# Computed Substitutions in an Antibody Fv Against a Response Regulator Receiver Protein

The most distinctive feature of this site is a phenylalanine exposed on a target helix, a greasy aromatic patch with two glutamates close by in the sequence. The target is a response regulator receiver protein from Chitinophagaceae, and the sequence shown may be one domain of it. The binder is an antibody Fv with a heavy chain (HC) and a light chain (LC). Its structures and binding outcomes were all computed from predicted interfaces; none has been measured.

Target sequence: MENTKIRILALGYNPPIMAVVLRLINSHDNWNGEMASSLEEALFKLSNHSYDVVLLCAGVSSPDETILKQNISAVGPKTRLIRHFGGGSGLLESEIRRGLQQ

Starting binder sequence: VH: EVQLVESGGDLVKPGGSLKLSCAASGFTFSSSTMSWVRQTPDKRLEWVATIFSYTGSTYYPDTVKGRFTISRDNAKNTLYLQMSSLKSEDTAMYYCTRHELRSGENRTGYDYWGQGTSVTVSS VL: NIMMTQSPSSLAVSAGEKVTMNCKSSQSYLPNNKILNFLAWYQQKPGQSPKLLIYWASTRESGVPDRFTGSGSGTDFTLTISSVQTEDLAVYYCHQYLGAGSRTFGGGTKLEIK

Folding the sequences together gives this model.
Amino acid sequence: MENTKIRILALGYNPPIMAVVLRLINSHDNWNGEMASSLEEALFKLSNHSYDVVLLCAGVSSPDETILKQNISAVGPKTRLIRHFGGGSGLLESEIRRGLQQ
Amino acid sequence: EVQLVESGGDLVKPGGSLKLSCAASGFTFSSSTMSWVRQTPDKRLEWVATIFSYTGSTYYPDTVKGRFTISRDNAKNTLYLQMSSLKSEDTAMYYCTRHELRSGENRTGYDYWGQGTSVTVSS
Amino acid sequence: NIMMTQSPSSLAVSAGEKVTMNCKSSQSYLPNNKILNFLAWYQQKPGQSPKLLIYWASTRESGVPDRFTGSGSGTDFTLTISSVQTEDLAVYYCHQYLGAGSRTFGGGTKLEIK
């Protein structure tokens, strides 16, 4: 963990909002954030890269979350799914840190 | 009406290069994820490349990775496929396809296909 | 990578008959068989480009007649044509894009009308 950044895939369906989320994630020295703006893109990225966290941003439905859970379970069960409920950078950080500890 | 019109297919020698174009109309091109799919002479369909809207991320199967490059010009509503180091196995009809018109939709296949452009790689 | 196997490779029937064709993926990991799948069916008539018929395993694309029904889940999917019409002469392809980055098509089922 000391030499390896935490890889975070942020999924959300509003690109301007996701750009802000991505900047907030990447303001942390120990985190590396990437964005997906559709479920299909998220599934492609999960199949080509390893992630520690998939962050589900506003607009991601329960059916979409279910598909992601099943895909992650099949190929990489150590990846955490964390729902981001909005709010400022402090809530985002605490959501990610809490999810990583579970 | 959605239209996808491919062009640039040709007869080329092995090792050659070719650039395909796909002119798109009738939808918001810049928000659409686009792909190339080819049909070989034995009628099999093979995915060739995808470029995502917004992020511009590109993906390829191992069979073409490193040799093919998908790109887009949103100002011209045009999708491209740059092919290099062509092999006889690349002989196919190349289709431009659209999928995922709206962000977050996870249930569409390739809902629109062009008429295709033919590429033949032979001596 | 996910492999898609279609069967039969070809069949011939009389107009009005019921046709069932199958598509099986190599991946059998899905728990409960209650997940939604990115499985599509395409129709390619002679001399034409493929046309989307069914997506998400069972949802008909706009304008597709009711005689076309997609079903199945997990690894086993079927396309059924309840009463084949002469214009249904085509090759039918399944396409799976669940997980793994693979966008795999089945080898196709050729439907001929006697």

Numbering is sequential along each chain. Binder residues carry an HC or LC label; the others belong to the target.

The exposed phenylalanine is target Phe44, and the glutamates are Glu40 and Glu41. In the starting model, HC Trp47, HC Phe52 and HC Tyr59 covered Phe44. LC Arg103 also lay against it while forming a salt bridge with Glu40, which HC His99 hydrogen-bonded. HC Thr55 and HC Ser57 hydrogen-bonded to Glu41, and HC Tyr54 rested on Pro15. Each step below was compared with the parent, the best design so far.

## Step 1: LC p.Ile35Thr and LC p.Gly101Ser

This pair, in CDR-L1 and CDR-L3, ranked level with the parent, which was kept. LC Ile35 had only grazed target Gln70, whereas Thr35 hydrogen-bonded to it. LC Gly101 had used its backbone to hydrogen-bond to target Ser47, and Ser101 held no lasting target contact. One polar contact gained and another lost may have roughly cancelled, though the pair cannot show this.

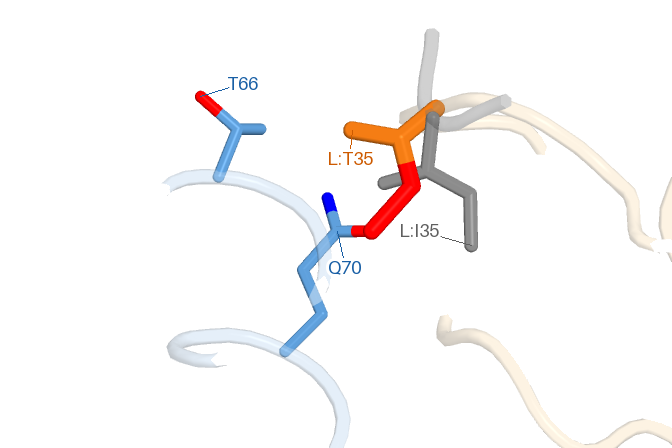
Close-up of LC p.Ile35Thr near target Thr66 and Gln70, with the old side chain gray, the new one orange and target residues blue. The close-ups each come from a single predicted structure, whose polar contacts are dashed; the text goes by what most predictions agree on, which may be fewer bonds.

## Step 2: HC p.Tyr59Phe and HC p.Leu101Ser

With one substitution in CDR-H2 and one in CDR-H3, this design scored above the parent and replaced it. HC Tyr59 had packed on target Phe44 and Asn48. Phe59 kept both contacts and added Lys45. HC Leu101 had no stable target contact, and Ser101 only brushed Ser38. Losing the tyrosine hydroxyl may suit the greasy surface of Phe44, but the two substitutions were not separated.

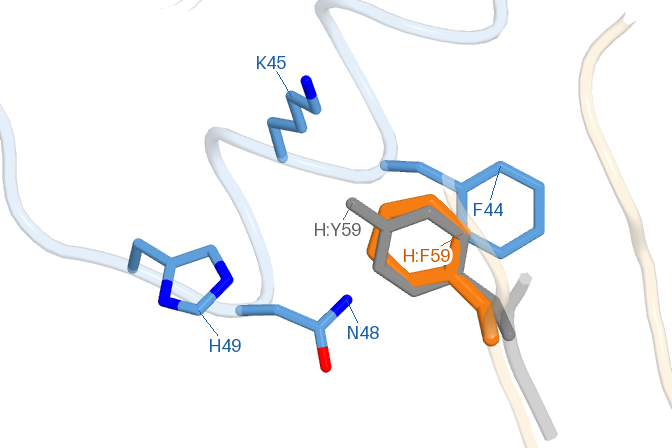
Close-up of HC p.Tyr59Phe with target Phe44, Lys45, Asn48 and His49.

## Step 3: HC p.Thr50Ile

Predicted binding was stronger with this single CDR-H2 substitution, which was carried forward. HC Thr50 had made only marginal contact with target Phe44, while Ile50 packed firmly against it. The likely reason is simple: a larger, fully nonpolar side chain suits an exposed aromatic ring better than a small polar one.

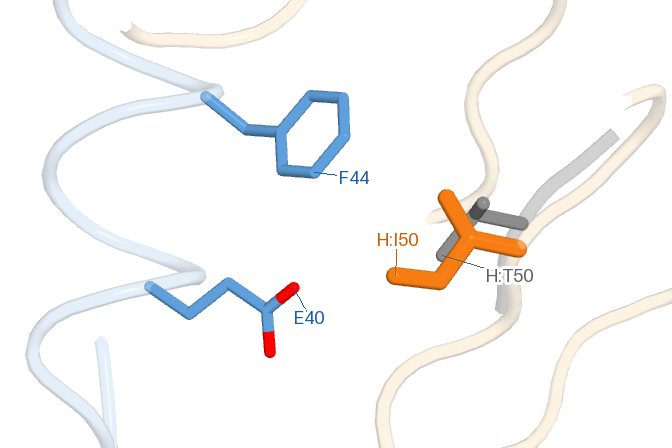
Close-up of HC p.Thr50Ile with target Glu40 and Phe44.

## Step 4: LC p.Ala100Pro

This CDR-L3 substitution left the predicted ranking about where it was, so the parent stayed. LC Ala100 had lightly touched target Leu43 and Ser47; Pro100 packed on both and on Phe44. Nearby, LC Leu30 gained Gln70 and Asn71, while HC Tyr54 exchanged Ser37 for Met35. The contacts do not explain why these additions brought no predicted gain.

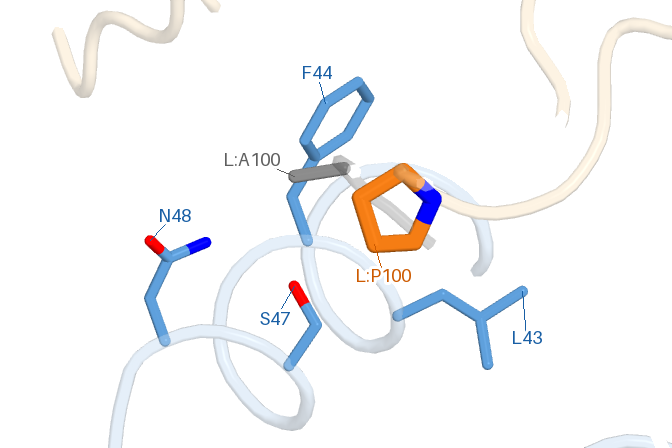
Close-up of LC p.Ala100Pro with target Leu43, Phe44, Ser47 and Asn48.

## Step 5: HC p.Phe52Gly and HC p.Ser101Tyr

The CDR-H2 and CDR-H3 pair ranked far below the parent and was dropped. In the parent, HC Phe52 packed on target Glu40, Glu41 and Phe44, while HC Ser101 had no lasting contact. The variant could not be placed reliably on the target, so its own contacts cannot be read. Glycine has no side chain to replace the phenylalanine ring, a probable cause of the loss, although Tyr101 may have contributed.

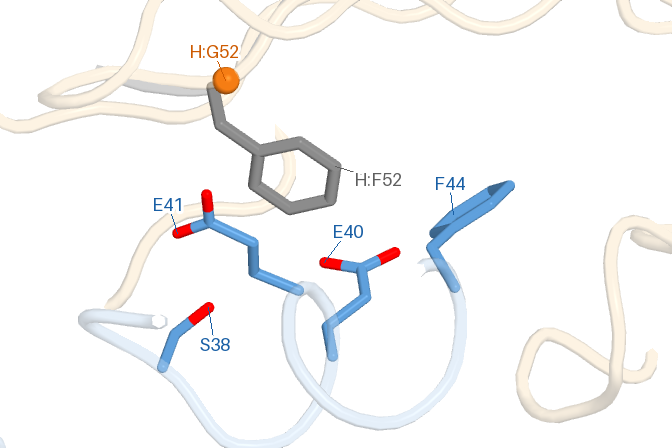
Close-up of HC p.Phe52Gly, with the variant laid onto the earlier design's pose, near target Ser38, Glu40, Glu41 and Phe44.

## Step 6: HC p.Ser53Pro and HC p.Ser103Tyr

The design carrying these CDR-H2 and CDR-H3 substitutions ranked higher than the parent and took its place. HC Ser53 had no steady target contact, and Pro53 made slight ones with Ser37 and Glu41. HC Ser103 had skimmed target Tyr13; Tyr103 packed on Tyr13, Asn14 and Pro15. The larger aromatic side chain plausibly helped by covering more of this loop, but the share owed to each substitution is unknown.

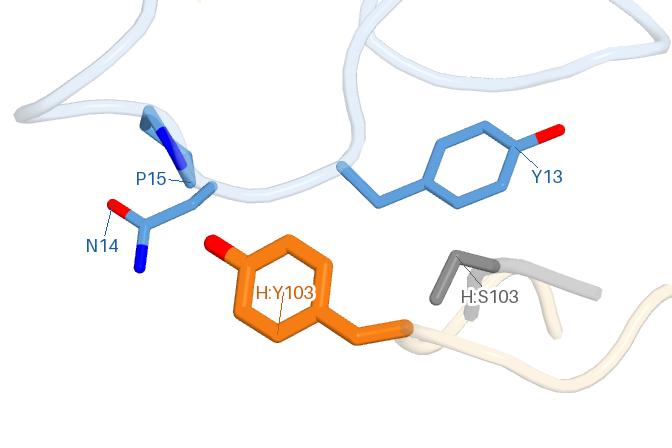
Close-up of HC p.Ser103Tyr with target Tyr13, Asn14 and Pro15.

## Step 7: HC p.Phe52Gly and HC p.Gly104Leu

Predicted binding was far weaker for this CDR-H2 and CDR-H3 pair, and the parent was retained. HC Phe52 had covered target Glu40, Glu41 and Phe44, and HC Gly104 had lain at the edge of Tyr13. No trustworthy placement emerged for the variant, leaving its contacts unknown. Removing the aromatic side chain at position 52 is again a likely contributor, with the effect of Leu104 unresolved.

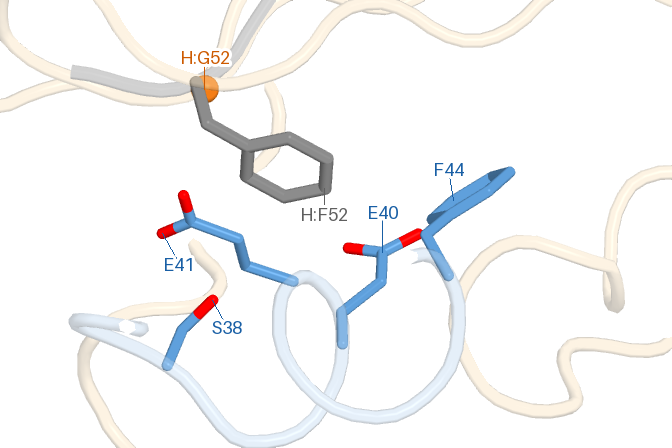
Close-up of HC p.Phe52Gly, with the variant laid onto the earlier design's pose, near target Ser38, Glu40, Glu41 and Phe44.

## Step 8: HC p.Phe59Ile

This lone CDR-H2 substitution scored far below the parent and was not kept. HC Phe59 had packed on target Phe44, Lys45 and Asn48; Ile59 retained only Phe44. The binder also shifted on the target, and HC Trp47, HC Ile50 and LC Ala100 all lost their packing on Phe44. Isoleucine is nonpolar but not aromatic, so greasiness alone probably does not meet the need here.

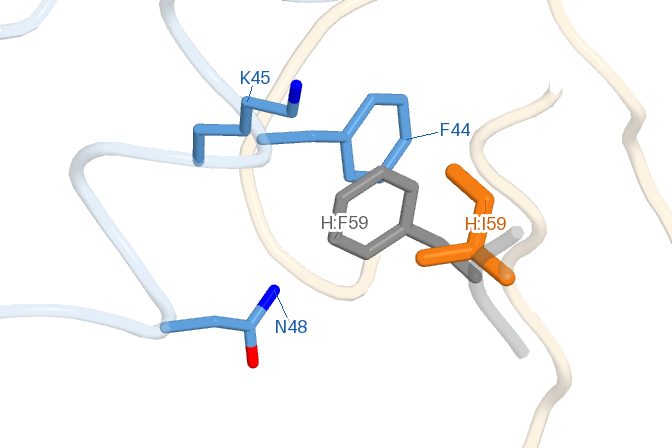
Close-up of HC p.Phe59Ile with target Phe44, Lys45 and Asn48.

## Step 9: HC p.Tyr54Gly and LC p.Asn32Ser

The CDR-H2 and CDR-L1 pair ranked lower than the parent, which remained in place. HC Tyr54 had packed on target Pro15 and Ser37, whereas Gly54 held neither. LC residue 32 had no steady target contact before or after. LC Ala100 also lost its packing on Phe44. Loss of the large tyrosine side chain is the more probable reason for the weaker prediction, but the pair does not prove it.

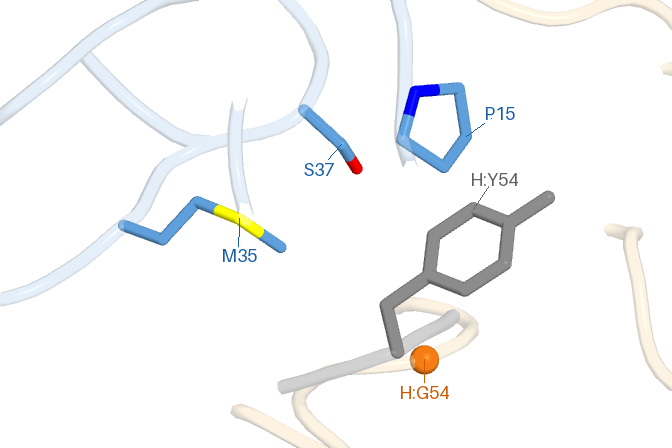
Close-up of HC p.Tyr54Gly with target Pro15, Met35 and Ser37.

## Step 10: HC p.Tyr103Ser and LC p.Ala100Pro

Changing these CDR-H3 and CDR-L3 positions together gave a predicted rank much like the parent's, and neither substitution was adopted. HC Tyr103 had packed on target Tyr13, Asn14 and Pro15; Ser103 had no lasting contact. LC Ala100 had packed on Phe44, while Pro100 only grazed Leu43, Ser47 and Asn71. The lost contacts would suggest a penalty, yet none appeared, and the model offers no clear reason.

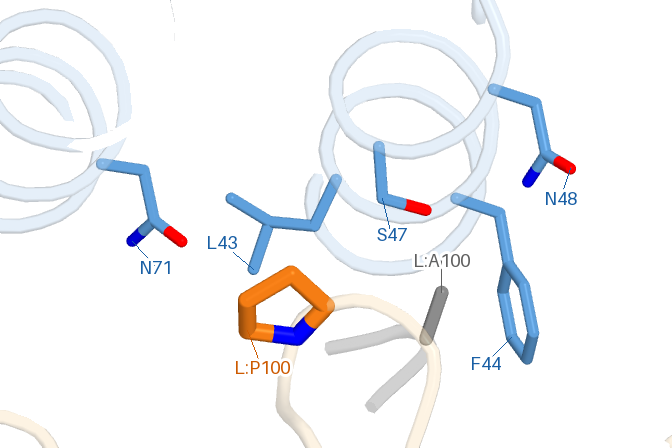
Close-up of LC p.Ala100Pro with target Leu43, Phe44, Ser47, Asn48 and Asn71.

## Step 11: HC p.Tyr110Phe and LC p.Ala100Pro

No clear change in rank followed this CDR-H3 and CDR-L3 pair, so the parent was kept. HC residue 110 had no steady target contact as tyrosine or phenylalanine, which may be why removing its hydroxyl mattered little. LC Ala100 had packed on target Phe44, and Pro100 retained only a faint contact with Asn71.

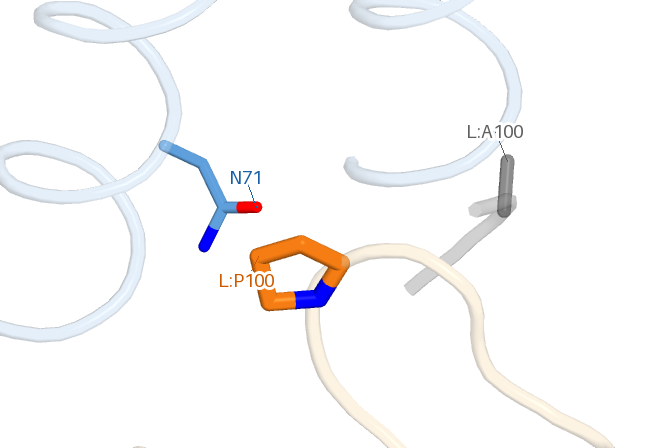
Close-up of LC p.Ala100Pro, with the old binder laid onto the new pose, near target Asn71.

## Step 12: LC p.Ala100Pro

Tried alone on the current parent, this CDR-L3 substitution was again predicted to bind about equally well, and the parent stood. LC Ala100 had packed on target Phe44; Pro100 packed on Ser47 instead. HC Tyr103 also lost its contact with Tyr13. Both side chains are small and nonpolar, which may explain why the exchange was tolerated.

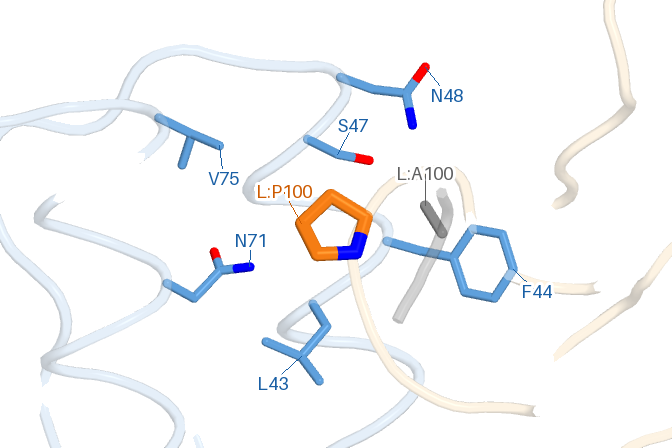
Close-up of LC p.Ala100Pro with target Leu43, Phe44, Ser47, Asn48, Asn71 and Val75.

## Step 13: HC p.Tyr54Ser and HC p.Thr55Pro

These neighboring CDR-H2 substitutions scored below the parent and were set aside. HC Tyr54 had packed on target Pro15 and Ser37, while Ser54 hydrogen-bonded to Glu41. HC Thr55 had packed on Met35 and Glu41 and hydrogen-bonded to Glu41; Pro55 kept no steady contact. HC Ser57 also lost a hydrogen bond to Lys45. The new serine contact probably could not replace the lost tyrosine bulk and threonine contacts, whose separate costs are unknown.

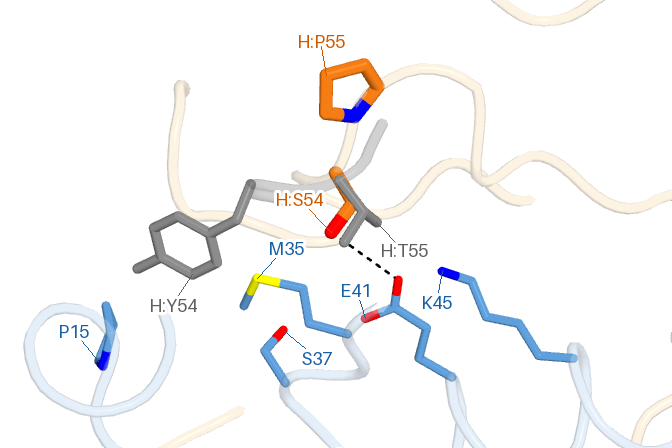
Close-up of HC p.Tyr54Ser and HC p.Thr55Pro with target Pro15, Met35, Ser37, Glu41 and Lys45.

## Step 14: HC p.Phe59Trp and LC p.Gly99Asp

Predicted binding weakened with this CDR-H2 and CDR-L3 pair, and the parent held its place. HC Trp59 packed on the same target residues as Phe59: Phe44, Lys45 and Asn48. LC Gly99 had only touched Leu43 and Phe44, whereas Asp99 packed on Ser47. HC Ser57 lost its hydrogen bond to Lys45. Tryptophan's larger size may fit less well, but the added negative charge is an equally open explanation.

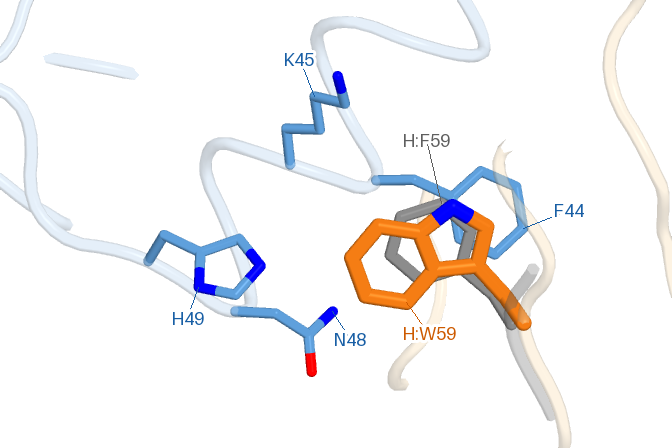
Close-up of HC p.Phe59Trp with target Phe44, Lys45, Asn48 and His49.

## Step 15: HC p.Phe59Leu and HC p.Asn106Ala

This CDR-H2 and CDR-H3 combination ranked far lower than the parent and was discarded. HC Leu59 kept target Phe44 and Asn48 but lost Lys45. HC Asn106 had packed on Leu39, and Ala106 packed on both Leu39 and Glu40. The binder moved on the target; LC Pro31 gained Gln70, while LC Ala100 lost Phe44. Losing the aromatic ring at position 59 probably contributed, though Ala106 was not tested separately.

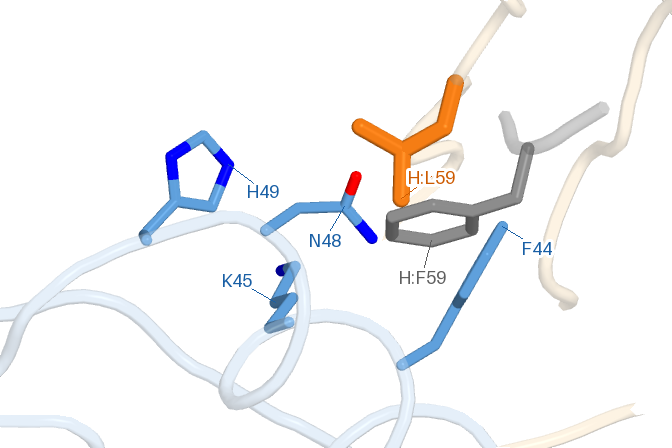
Close-up of HC p.Phe59Leu with target Phe44, Lys45, Asn48 and His49.

## Step 16: HC p.Phe59Leu and HC p.Ser101Tyr

The parent ranked far above this CDR-H2 and CDR-H3 pair and was retained. HC Phe59 had packed on target Phe44, Lys45 and Asn48; Leu59 kept only Phe44. At position 101, a slight contact with Ser38 became an equally slight one with Glu40. HC Trp47 lost Phe44, although LC Phe38 gained Leu43. The missing aromatic ring is a plausible cause, with Tyr101 a possible contributor.

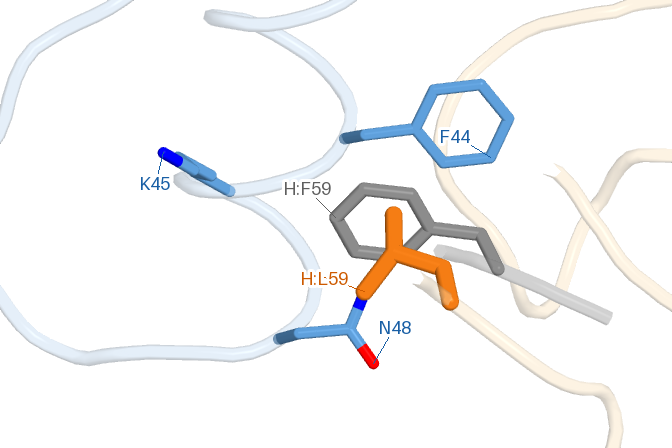
Close-up of HC p.Phe59Leu with target Phe44, Lys45 and Asn48.

## Step 17: HC p.Phe52His and HC p.Thr55His

Two histidines in CDR-H2 put the design far below the parent in predicted binding, and they were not carried forward. HC Phe52 had packed on target Glu40, Glu41 and Phe44. HC Thr55 had packed on Met35 and Glu41 and hydrogen-bonded to Glu41. The model gave no dependable placement, so the histidines' contacts are unknown. Histidine is more polar than phenylalanine, which may suit Phe44 poorly, but the two positions cannot be separated.

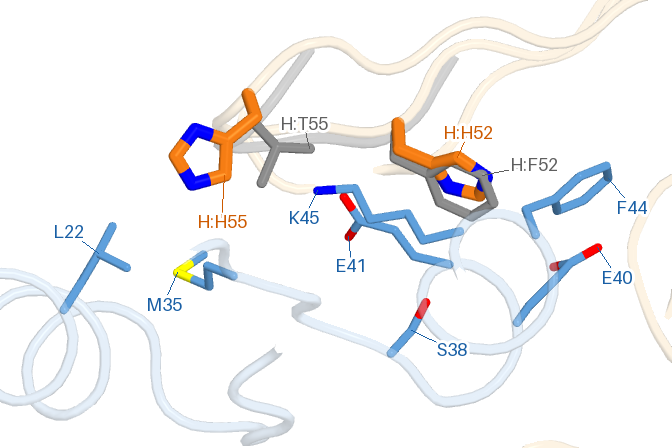
Close-up of HC p.Phe52His and HC p.Thr55His, with the variant laid onto the earlier design's pose, near target Leu22, Met35, Ser38, Glu40, Glu41, Phe44 and Lys45.

## Step 18: HC p.Phe52Met and HC p.Pro53Asn

This adjacent CDR-H2 pair also ranked far below the parent, which was left unchanged. HC Met52 packed on target Glu40, Glu41 and Phe44, just as Phe52 had. HC Asn53 kept a slight contact with Ser37 but lost the one with Glu41. LC Tyr97 gained packing on Glu40 and Phe44, and its side chain hydrogen-bonded to the Glu40 backbone; HC Phe59 lost Asn48. The contacts do not account for so large a drop, though methionine does lack an aromatic ring.

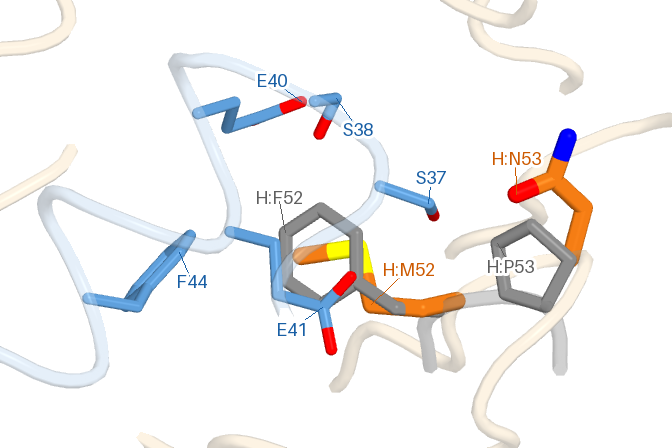
Close-up of HC p.Phe52Met and HC p.Pro53Asn with target Ser37, Ser38, Glu40, Glu41 and Phe44.

## The Best Design

The best design was the one from Step 6. It carries HC p.Thr50Ile, p.Ser53Pro, p.Tyr59Phe, p.Leu101Ser and p.Ser103Tyr, with the light chain unchanged. It ranked far above the starting binder, and its interface was predicted with confidence.

Final binder sequence: VH: EVQLVESGGDLVKPGGSLKLSCAASGFTFSSSTMSWVRQTPDKRLEWVAIIFPYTGSTFYPDTVKGRFTISRDNAKNTLYLQMSSLKSEDTAMYYCTRHESRYGENRTGYDYWGQGTSVTVSS VL: NIMMTQSPSSLAVSAGEKVTMNCKSSQSYLPNNKILNFLAWYQQKPGQSPKLLIYWASTRESGVPDRFTGSGSGTDFTLTISSVQTEDLAVYYCHQYLGAGSRTFGGGTKLEIK

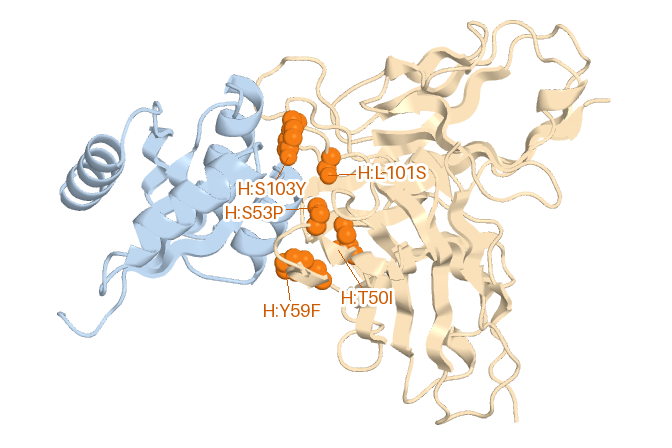
The whole final complex, with the target pale blue, the binder pale orange and the side chains that differ from the start shown as orange spheres.

## What This Target Wants from a Binder

The predictions favor a nonpolar, largely aromatic cover over target Phe44. At HC position 59, phenylalanine is the best choice seen: isoleucine alone was far worse, and the leucine and tryptophan pairs also fell. At HC position 52, phenylalanine is worth keeping, since every pair containing glycine, histidine or methionine dropped sharply, though none was tested alone. Isoleucine at HC position 50 has the clearest support as a gain, because it was tested by itself.

Beside this patch, the predictions favor tyrosine at HC position 54, against Pro15 and Ser37, and threonine at HC position 55, against Met35 and Glu41. Small replacements at 54, and proline or histidine at 55, appeared only in losing pairs. HC His99 and LC Arg103 engage Glu40 with polar and charged groups; neither was varied, so keeping them is prudent rather than proven.

Other positions look more forgiving. LC position 100 accepted alanine or proline with little predicted difference. HC Tyr103 arrived with a gain, but serine there, paired with LC Pro100, cost little, so its value remains uncertain. The credit due to HC Pro53 and HC Ser101 is likewise unsettled. The main things to avoid are losing the aromatic rings at HC 52 and 59, and judging a substitution by its contacts alone.